A cysteine, lying in a β-strand just after a pair of serines, is the most distinctive residue of this site. It belongs to the target, tRNA(Phe) 7-((3-amino-3-carboxypropyl)-4-demethylwyosine(37)-N(4))-methyltransferase from Euryarchaeota.

Target sequence: MFEKRKEAVMFKLAEAINENKVDPEILETLKLINSKKKYYTTSSCAGRIVLIWMPELGDKKGSVFLGKWHRKIKYEELTESLRFRDSGVVFLISQSPIIHVASYDLKSAIEIRDLAFSCGFKNSGIKSISNKIIVEILSTERIDVPLGERELLVNEEYLRFLVKYANKALEKSRKKLEKLNKKLKESL

The starting design was a 63-residue minibinder: DEDAVFNSLSDEEKQIVRDYFGYIENESAEAKSDLNYALEEYKKSGSDSLNDLFWYLTFYYGV

A model of the two together, with the target as the first chain:
């Protein structure tokens, strides 16, 4: 029962917004999607910059977050959070925005997926068709850069560049959200 | 019990997980182990935010 599910989720979303538990940069996108009869949003993230220690390359199990930011960061915020251990690798990661959208039917799911594709969300897809038809709207921007083992292995100039580049990647993905918002106002 | 962390979730939290995977029951033993790790890290964080749960799922499984 799509309409009842939507009503319940909208109530919970309103609570989460009121409690500042939803990234502000994605709020307009959520509003526009939820204004459409054929859709509602179930989960979202506007993107993150993450500093993380991993015990082993490419394996997040056993990792320890050194910093998590839902916004652009300053160089000093990164360096103040930077800590190395006797083993493992420290990574700087920048993640793209992601939105999960429940669709009324498969046709509607394909329509919003294709709209997202046209806005640069080229990793988007239909995630599930079982209990709910879930579309994952996902962009392509990502940074996943090792900074060192036991000690920082990049110089200050390069680390400052990485901070700028991570911030720029986050900004570019936010501009893709703006393009998506414009298209949502015009169609669907 | 491989489902213990999942079964401890609220109904809303369970729904976020089911939406992410679709068919949890059909996931491989390896995938279920990775899910349990993500859920344990979420629980350890002390957060009660559904967006944070979603973030942990995307971070450990997604992109």

All structures and binding effects described here were model predictions, and experiments might show something different.

## Design 1: Asp19→Arg and Tyr56→Arg

Arginine replaced the binder's Asp19 in helix 2 and Tyr56 in helix 4. Neither had assignable contacts, since the starting design could not be placed reliably on the target. The prediction was that the pair weakened binding. The variant also lacked a dependable pose, so no contact explained the decline. The starting design remained the running best.

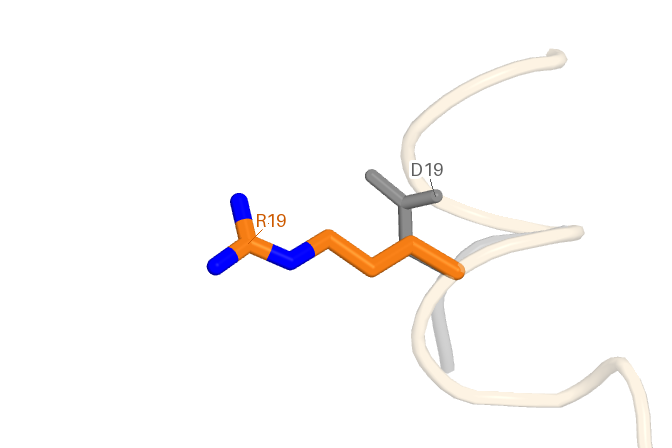
Asp19→Arg, with the old binder laid onto the new pose, the old side chain gray and the new one orange; target residues, blue in close-ups, are too distant to appear. Here and below, any dashes link polar atoms that lie close in one sampled model; the text goes by what most predictions agree on, which may be fewer bonds.

## Design 2: Asn51→Ser

The binder's Asn51, in helix 4 and likewise without known contacts, was shortened to serine. With this mutation included, the binder was expected to outbind the running best, and it was carried forward.

A well-defined complex now emerged. Ser51 made a backbone-to-backbone hydrogen bond with the target's Lys21, hydrogen-bonded to the backbone of Asp23 and Ser44, and rested against Asp23 and Cys45. A small hydroxyl side chain can reach backbone groups in tight spaces, which probably let the helix settle closer than asparagine allowed.

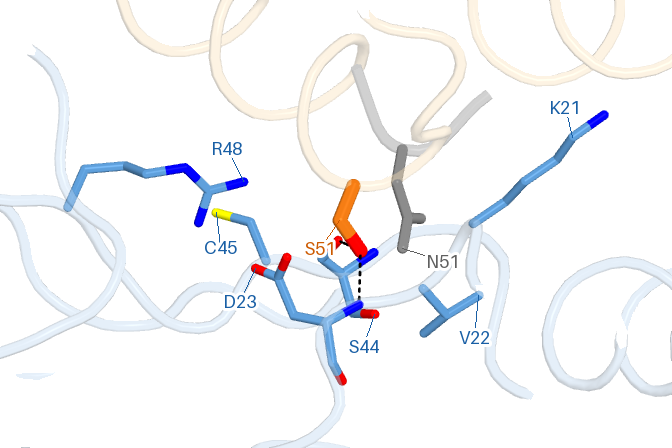
Asn51→Ser, with target residues Lys21, Asp23, Ser44 and Cys45.

## Design 3: Asp34→Lys

Asp34, in the binder's helix 3, formed a salt bridge with the target's Lys61, and lysine reversed its charge. Set against the running best, the variant was indistinguishable in predicted binding and was not kept. Lys34 only grazed Lys61. The lost bridge apparently mattered little, perhaps because flexible lysines can swing apart into water.

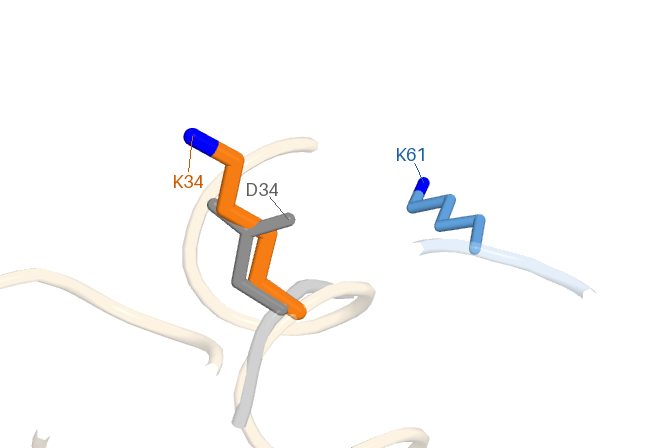
Asp34→Lys, with the target's Lys61.

## Design 4: Tyr60→Gln

Glutamine replaced the binder's Tyr60 in helix 4, which lay against the target's Lys60 and Phe65 and hydrogen-bonded to Ser63. The modelling suggested that this greatly weakened binding, and it was discarded. No reliable pose survived. Glutamine can form hydrogen bonds but has no ring to cover a phenylalanine and the hydrocarbon stem of a lysine, so lost aromatic packing was the likely cause.

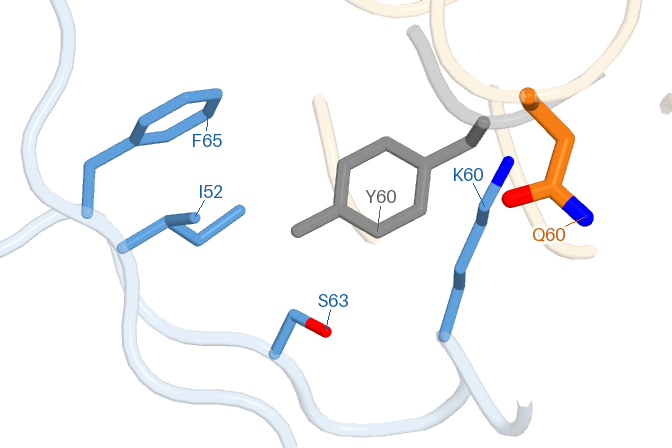
Tyr60→Gln, with target residues Ile52, Lys60, Ser63 and Phe65.

## Design 5: Phe59→Asp and Tyr60→Glu

Neighbouring rings in the binder's helix 4 became acids. Phe59 had nestled among the target's Ile52, Lys60, Phe65 and Ile93, with a backbone hydrogen bond to Lys60, while Tyr60 had contacted Lys60, Ser63 and Phe65. Carrying both mutations, the binder was predicted to fall far short of the running best, which stood.

The complex again became undefined. Burying carboxylates against hydrophobic side chains is costly, and the nearby lysine presumably could not compensate. Since changing Tyr60 alone had already been damaging, the share due to Phe59 was unknown.

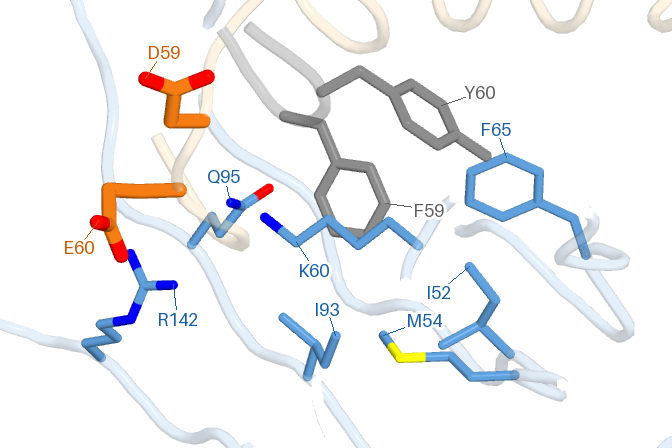
Phe59→Asp and Tyr60→Glu, laid onto the earlier design's pose, with target residues including Ile52, Lys60, Phe65 and Ile93.

## Design 6: Asp19→Thr and Ser51→Phe

The binder's Asp19, which touched the target's Thr42 and formed a salt bridge with Lys132, became threonine. Ser51, tucked against Lys21, Asp23, Ser44 and Cys45, became phenylalanine. In comparison with the running best, computed binding was far inferior, and both were dropped.

No trustworthy pose remained. A bulky ring without a hydroxyl probably suited serine's close polar surroundings poorly, though the removal of Asp19's charge could also have contributed.

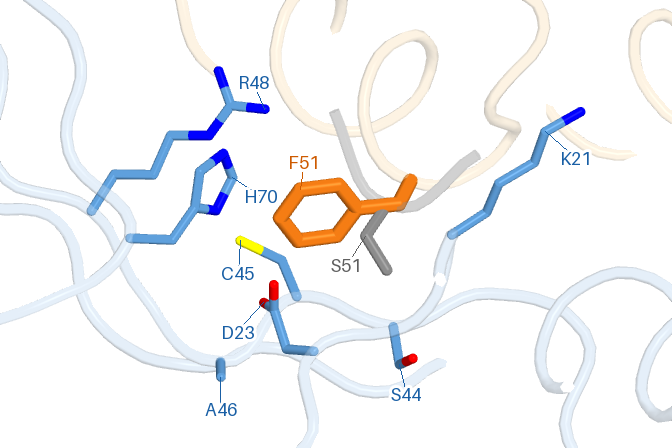
Ser51→Phe, with target residues including Lys21, Asp23, Ser44 and Cys45.

## Design 7: Ile16→Val and Glu41→Gln

Ile16, in the binder's helix 2, brushed the target's Thr42 and Ser43, and Glu41, in helix 3, brushed Phe65. They became valine and glutamine. The forecast was that the pair strengthened binding, making this the running best.

Val16 still only skimmed Ser43, but Gln41 now packed against Phe65, and the binder's Leu50 gained contact with the target's Lys21. A neutral amide may sit more comfortably beside a hydrophobic ring than a carboxylate does, but neither mutation was tested alone.

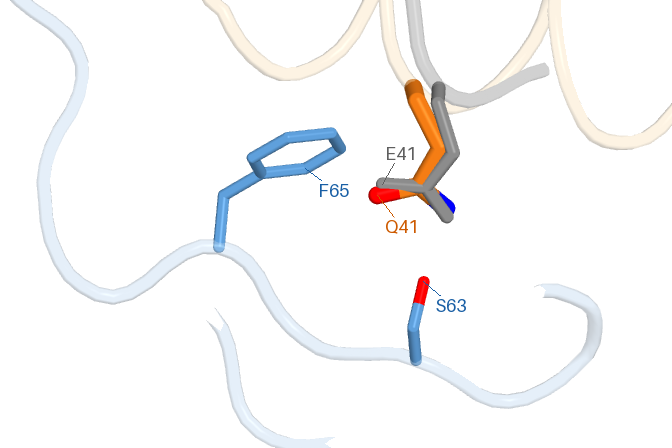
Glu41→Gln, with target residues Ser63 and Phe65.

## Design 8: Tyr23→Phe

The binder's Tyr23, in helix 2, leaned on the target's His100, Lys127, Ser128 and Ile134. Phenylalanine removed only its hydroxyl. With that change, the binder was expected to track the running best closely, and the variant was set aside. Phe23 kept the same partners, suggesting that the ring did the work. Elsewhere, the binder's Ser51 lost a contact with the target's Val22.

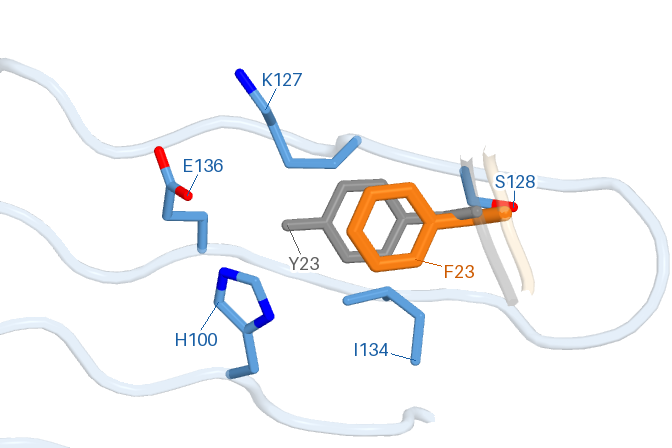
Tyr23→Phe, with target residues including His100, Lys127, Ser128 and Ile134.

## Design 9: Ser51→Asp and Tyr60→Met

Both mutations fell in the binder's helix 4. Ser51 had sat against the target's Lys21, Val22, Asp23, Ser44 and Cys45, and Tyr60 against Lys60, Ser63 and Phe65. Measured against the running best in the model, the variant bound much more weakly and was not retained.

It could not be docked with confidence. Aspartate would bring negative charge near the target's Asp23, while methionine, although hydrophobic, lacks tyrosine's flat face and hydroxyl. Either could have hurt.

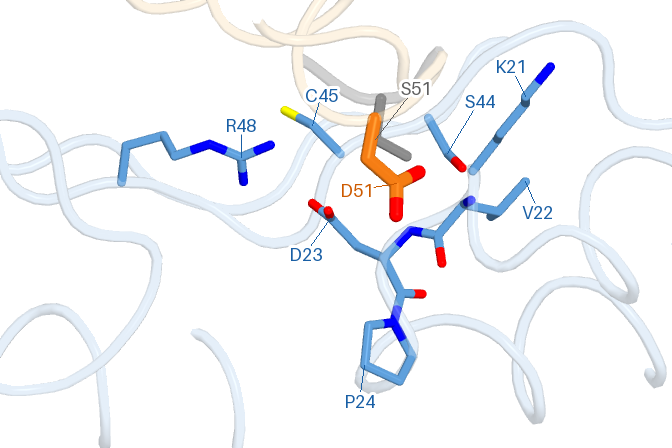
Ser51→Asp, laid onto the earlier design's pose, with target residues including Lys21, Asp23, Ser44 and Cys45.

## Design 10: Tyr23→Phe and Val63→Arg

Tyr23→Phe returned, at the ring facing the target's His100, Lys127, Ser128 and Ile134. Arginine also replaced the binder's terminal loop residue, Val63, which touched the target's Leu138 and hydrogen-bonded through its backbone to Arg142. The prediction was that together they strengthened binding, and both were carried forward.

Phe23 retained its contacts, and Ser51 again lost touch with Val22. Arg63 made a backbone hydrogen bond to the target's Lys60 but lay near the like charge of Arg142. Because Tyr23→Phe alone had been neutral, the gain probably came from Arg63 or the combination, though these mixed contacts did not clearly explain it.

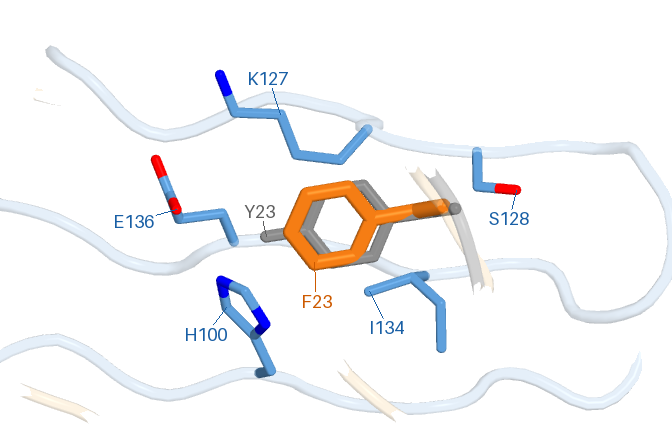
Tyr23→Phe, with target residues including His100, Lys127, Ile134 and Glu136.

## Design 11: Leu35→Ile

Leu35, in the binder's helix 3, had no persistent contact with the target and was changed to isoleucine. So modified, the binder was predicted to outbind the running best, and took its place.

Ile35 did not engage the target either. However, the binder's Phe23 gained packing against the target's Glu136, and its Glu25 packed against and hydrogen-bonded to Ser128, while its Asp19 left Thr42. The differently branched side chain may have adjusted the binder's internal packing and shifted these residues indirectly.

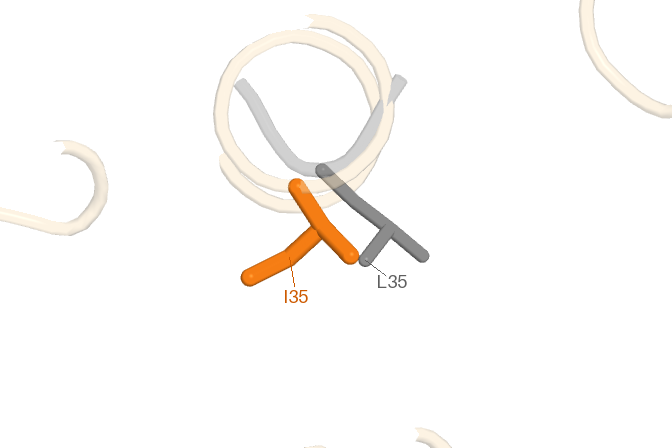
Leu35→Ile, with no target residue near enough to be drawn.

## Design 12: Ser51→Asp

Aspartate was now introduced alone at the binder's Ser51, which hydrogen-bonded to the backbone of the target's Lys21, Asp23 and Ser44 and touched Cys45. Set beside the running best, the variant showed inferior predicted binding, so serine stayed.

Asp51 kept the bonds to Lys21 and Asp23 and touched Val22, but lost the bond to Ser44 and brought its charge close to Asp23. The binder's Phe54 also lost contact with Cys45. Together with the asparagine and phenylalanine results, this suggested a position suited to something small and uncharged. The decline was milder than in Design 9, hinting that Tyr60→Met had added harm there, although the backgrounds differed.

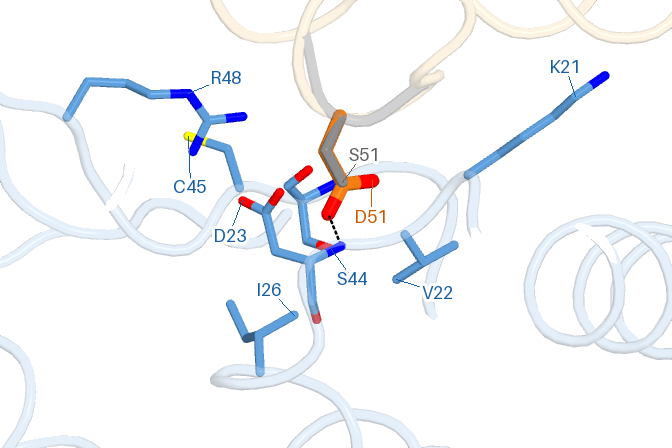
Ser51→Asp, with target residues including Lys21, Asp23, Ser44 and Cys45.

## Design 13: Tyr37→Phe

Phenylalanine replaced Tyr37 in the binder's helix 3, which rested on the target's Lys61 and hydrogen-bonded to the backbone of Gly62 and Ser63. The modelling indicated that this left binding essentially unchanged, and tyrosine was retained. Phe37 lost the hydrogen bonds but packed against Lys61 and Gly62. Bonds to an exposed loop compete with water, which may explain why the hydroxyl was dispensable.

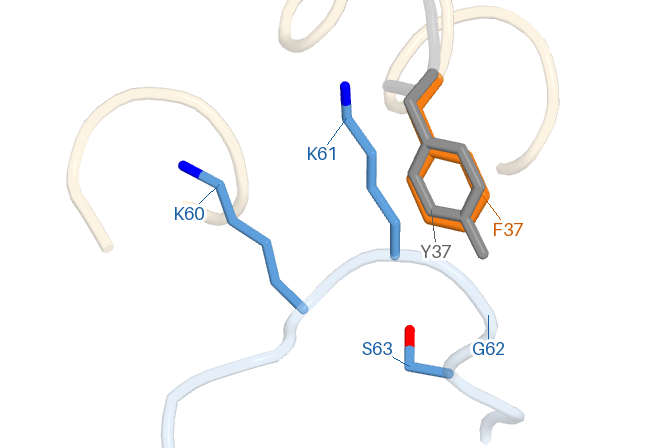
Tyr37→Phe, with target residues Lys60, Lys61, Gly62 and Ser63.

## Design 14: Asp52→Pro

The binder's Asp52, early in helix 4, formed salt bridges with the target's Arg48 and Lys68 before becoming proline. With proline present, the binder was expected to underperform the running best by a wide margin, and the mutation was dropped.

No dependable pose was found. Proline removed the charge and, lacking a backbone NH, may also have distorted the helix beside Ser51. These effects could not be separated.

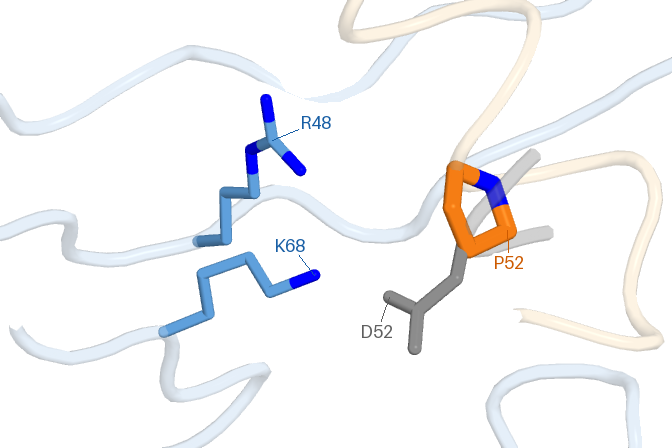
Asp52→Pro, with target residues Arg48 and Lys68.

## Design 15: Glu25→Thr and Trp55→Asp

The binder's loop residue Glu25, hydrogen-bonded to the target's Ser128 and the backbone of Ser130, became threonine. Trp55 in helix 4 became aspartate; its indole had contacted Cys45, Arg48, Val50, Phe65, Lys68 and Gln95, hydrogen-bonding to the last. Compared with the running best, the variant was far inferior in computed binding and was not kept.

Thr25 made no lasting contact. Asp55 formed a salt bridge with Arg48 but packed only against that residue and Cys45. Smaller contacts shifted too, with the binder's Glu12 and Ser49 releasing the target's Lys21 and its Asp48 moving against it. The new ion pair probably could not replace the indole's broad surface, although Glu25→Thr may have shared the blame.

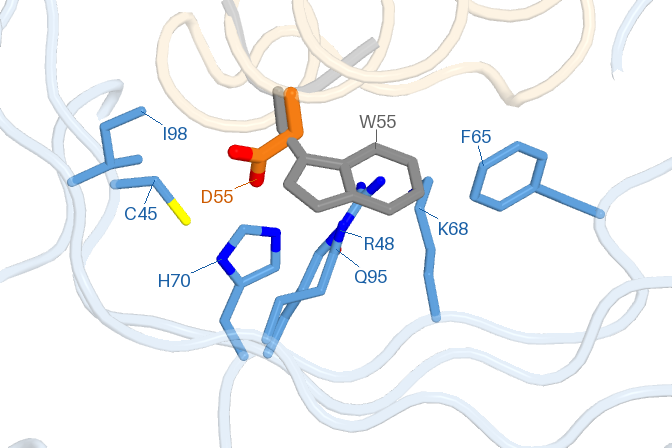
Trp55→Asp, with target residues including Cys45, Arg48, Phe65, Lys68 and Gln95.

## The overall best

Design 11 was the best overall, with a confidently modelled interface and far better predicted binding than the start. It carried Ile16→Val, Tyr23→Phe, Leu35→Ile, Glu41→Gln, Asn51→Ser and Val63→Arg.

Final sequence: DEDAVFNSLSDEEKQVVRDYFGFIENESAEAKSDINYALEQYKKSGSDSLSDLFWYLTFYYGR

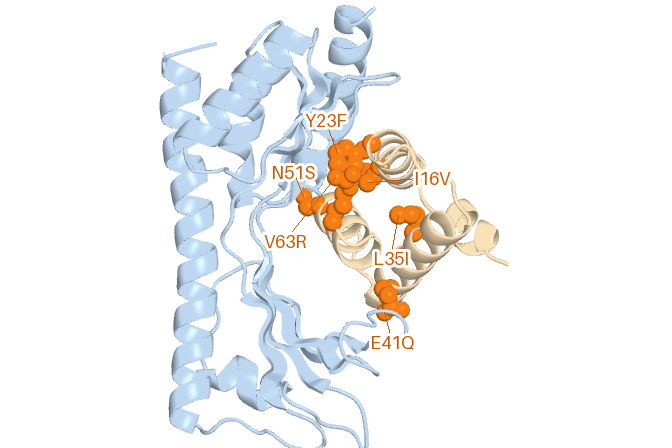
The final complex, with the target pale blue, the binder pale orange and side chains that differ from the start as orange spheres.

## What the predictions favored

Helix 4 of the binder carried most of the interface. The predictions favored a small, neutral hydroxyl at position 51, against the target's backbone near Cys45, followed by an acid at 52 facing Arg48 and Lys68. They favored large aromatics at 55, 59 and 60 around the target's Phe65, although only Tyr60 was tested alone. Phe54 added packing against the target's Cys45, Ile98 and His100 but was never varied.

Away from that helix, either tyrosine or phenylalanine served at binder positions 23 and 37, and position 34 tolerated charge reversal. The preferred design also had isoleucine at 35, neutral glutamine at 41 and arginine at 63, the latter two adopted alongside other mutations. The predictions argued against bulk or negative charge at 51, proline at 52, and exchanging the rings of helix 4 for polar or acidic side chains.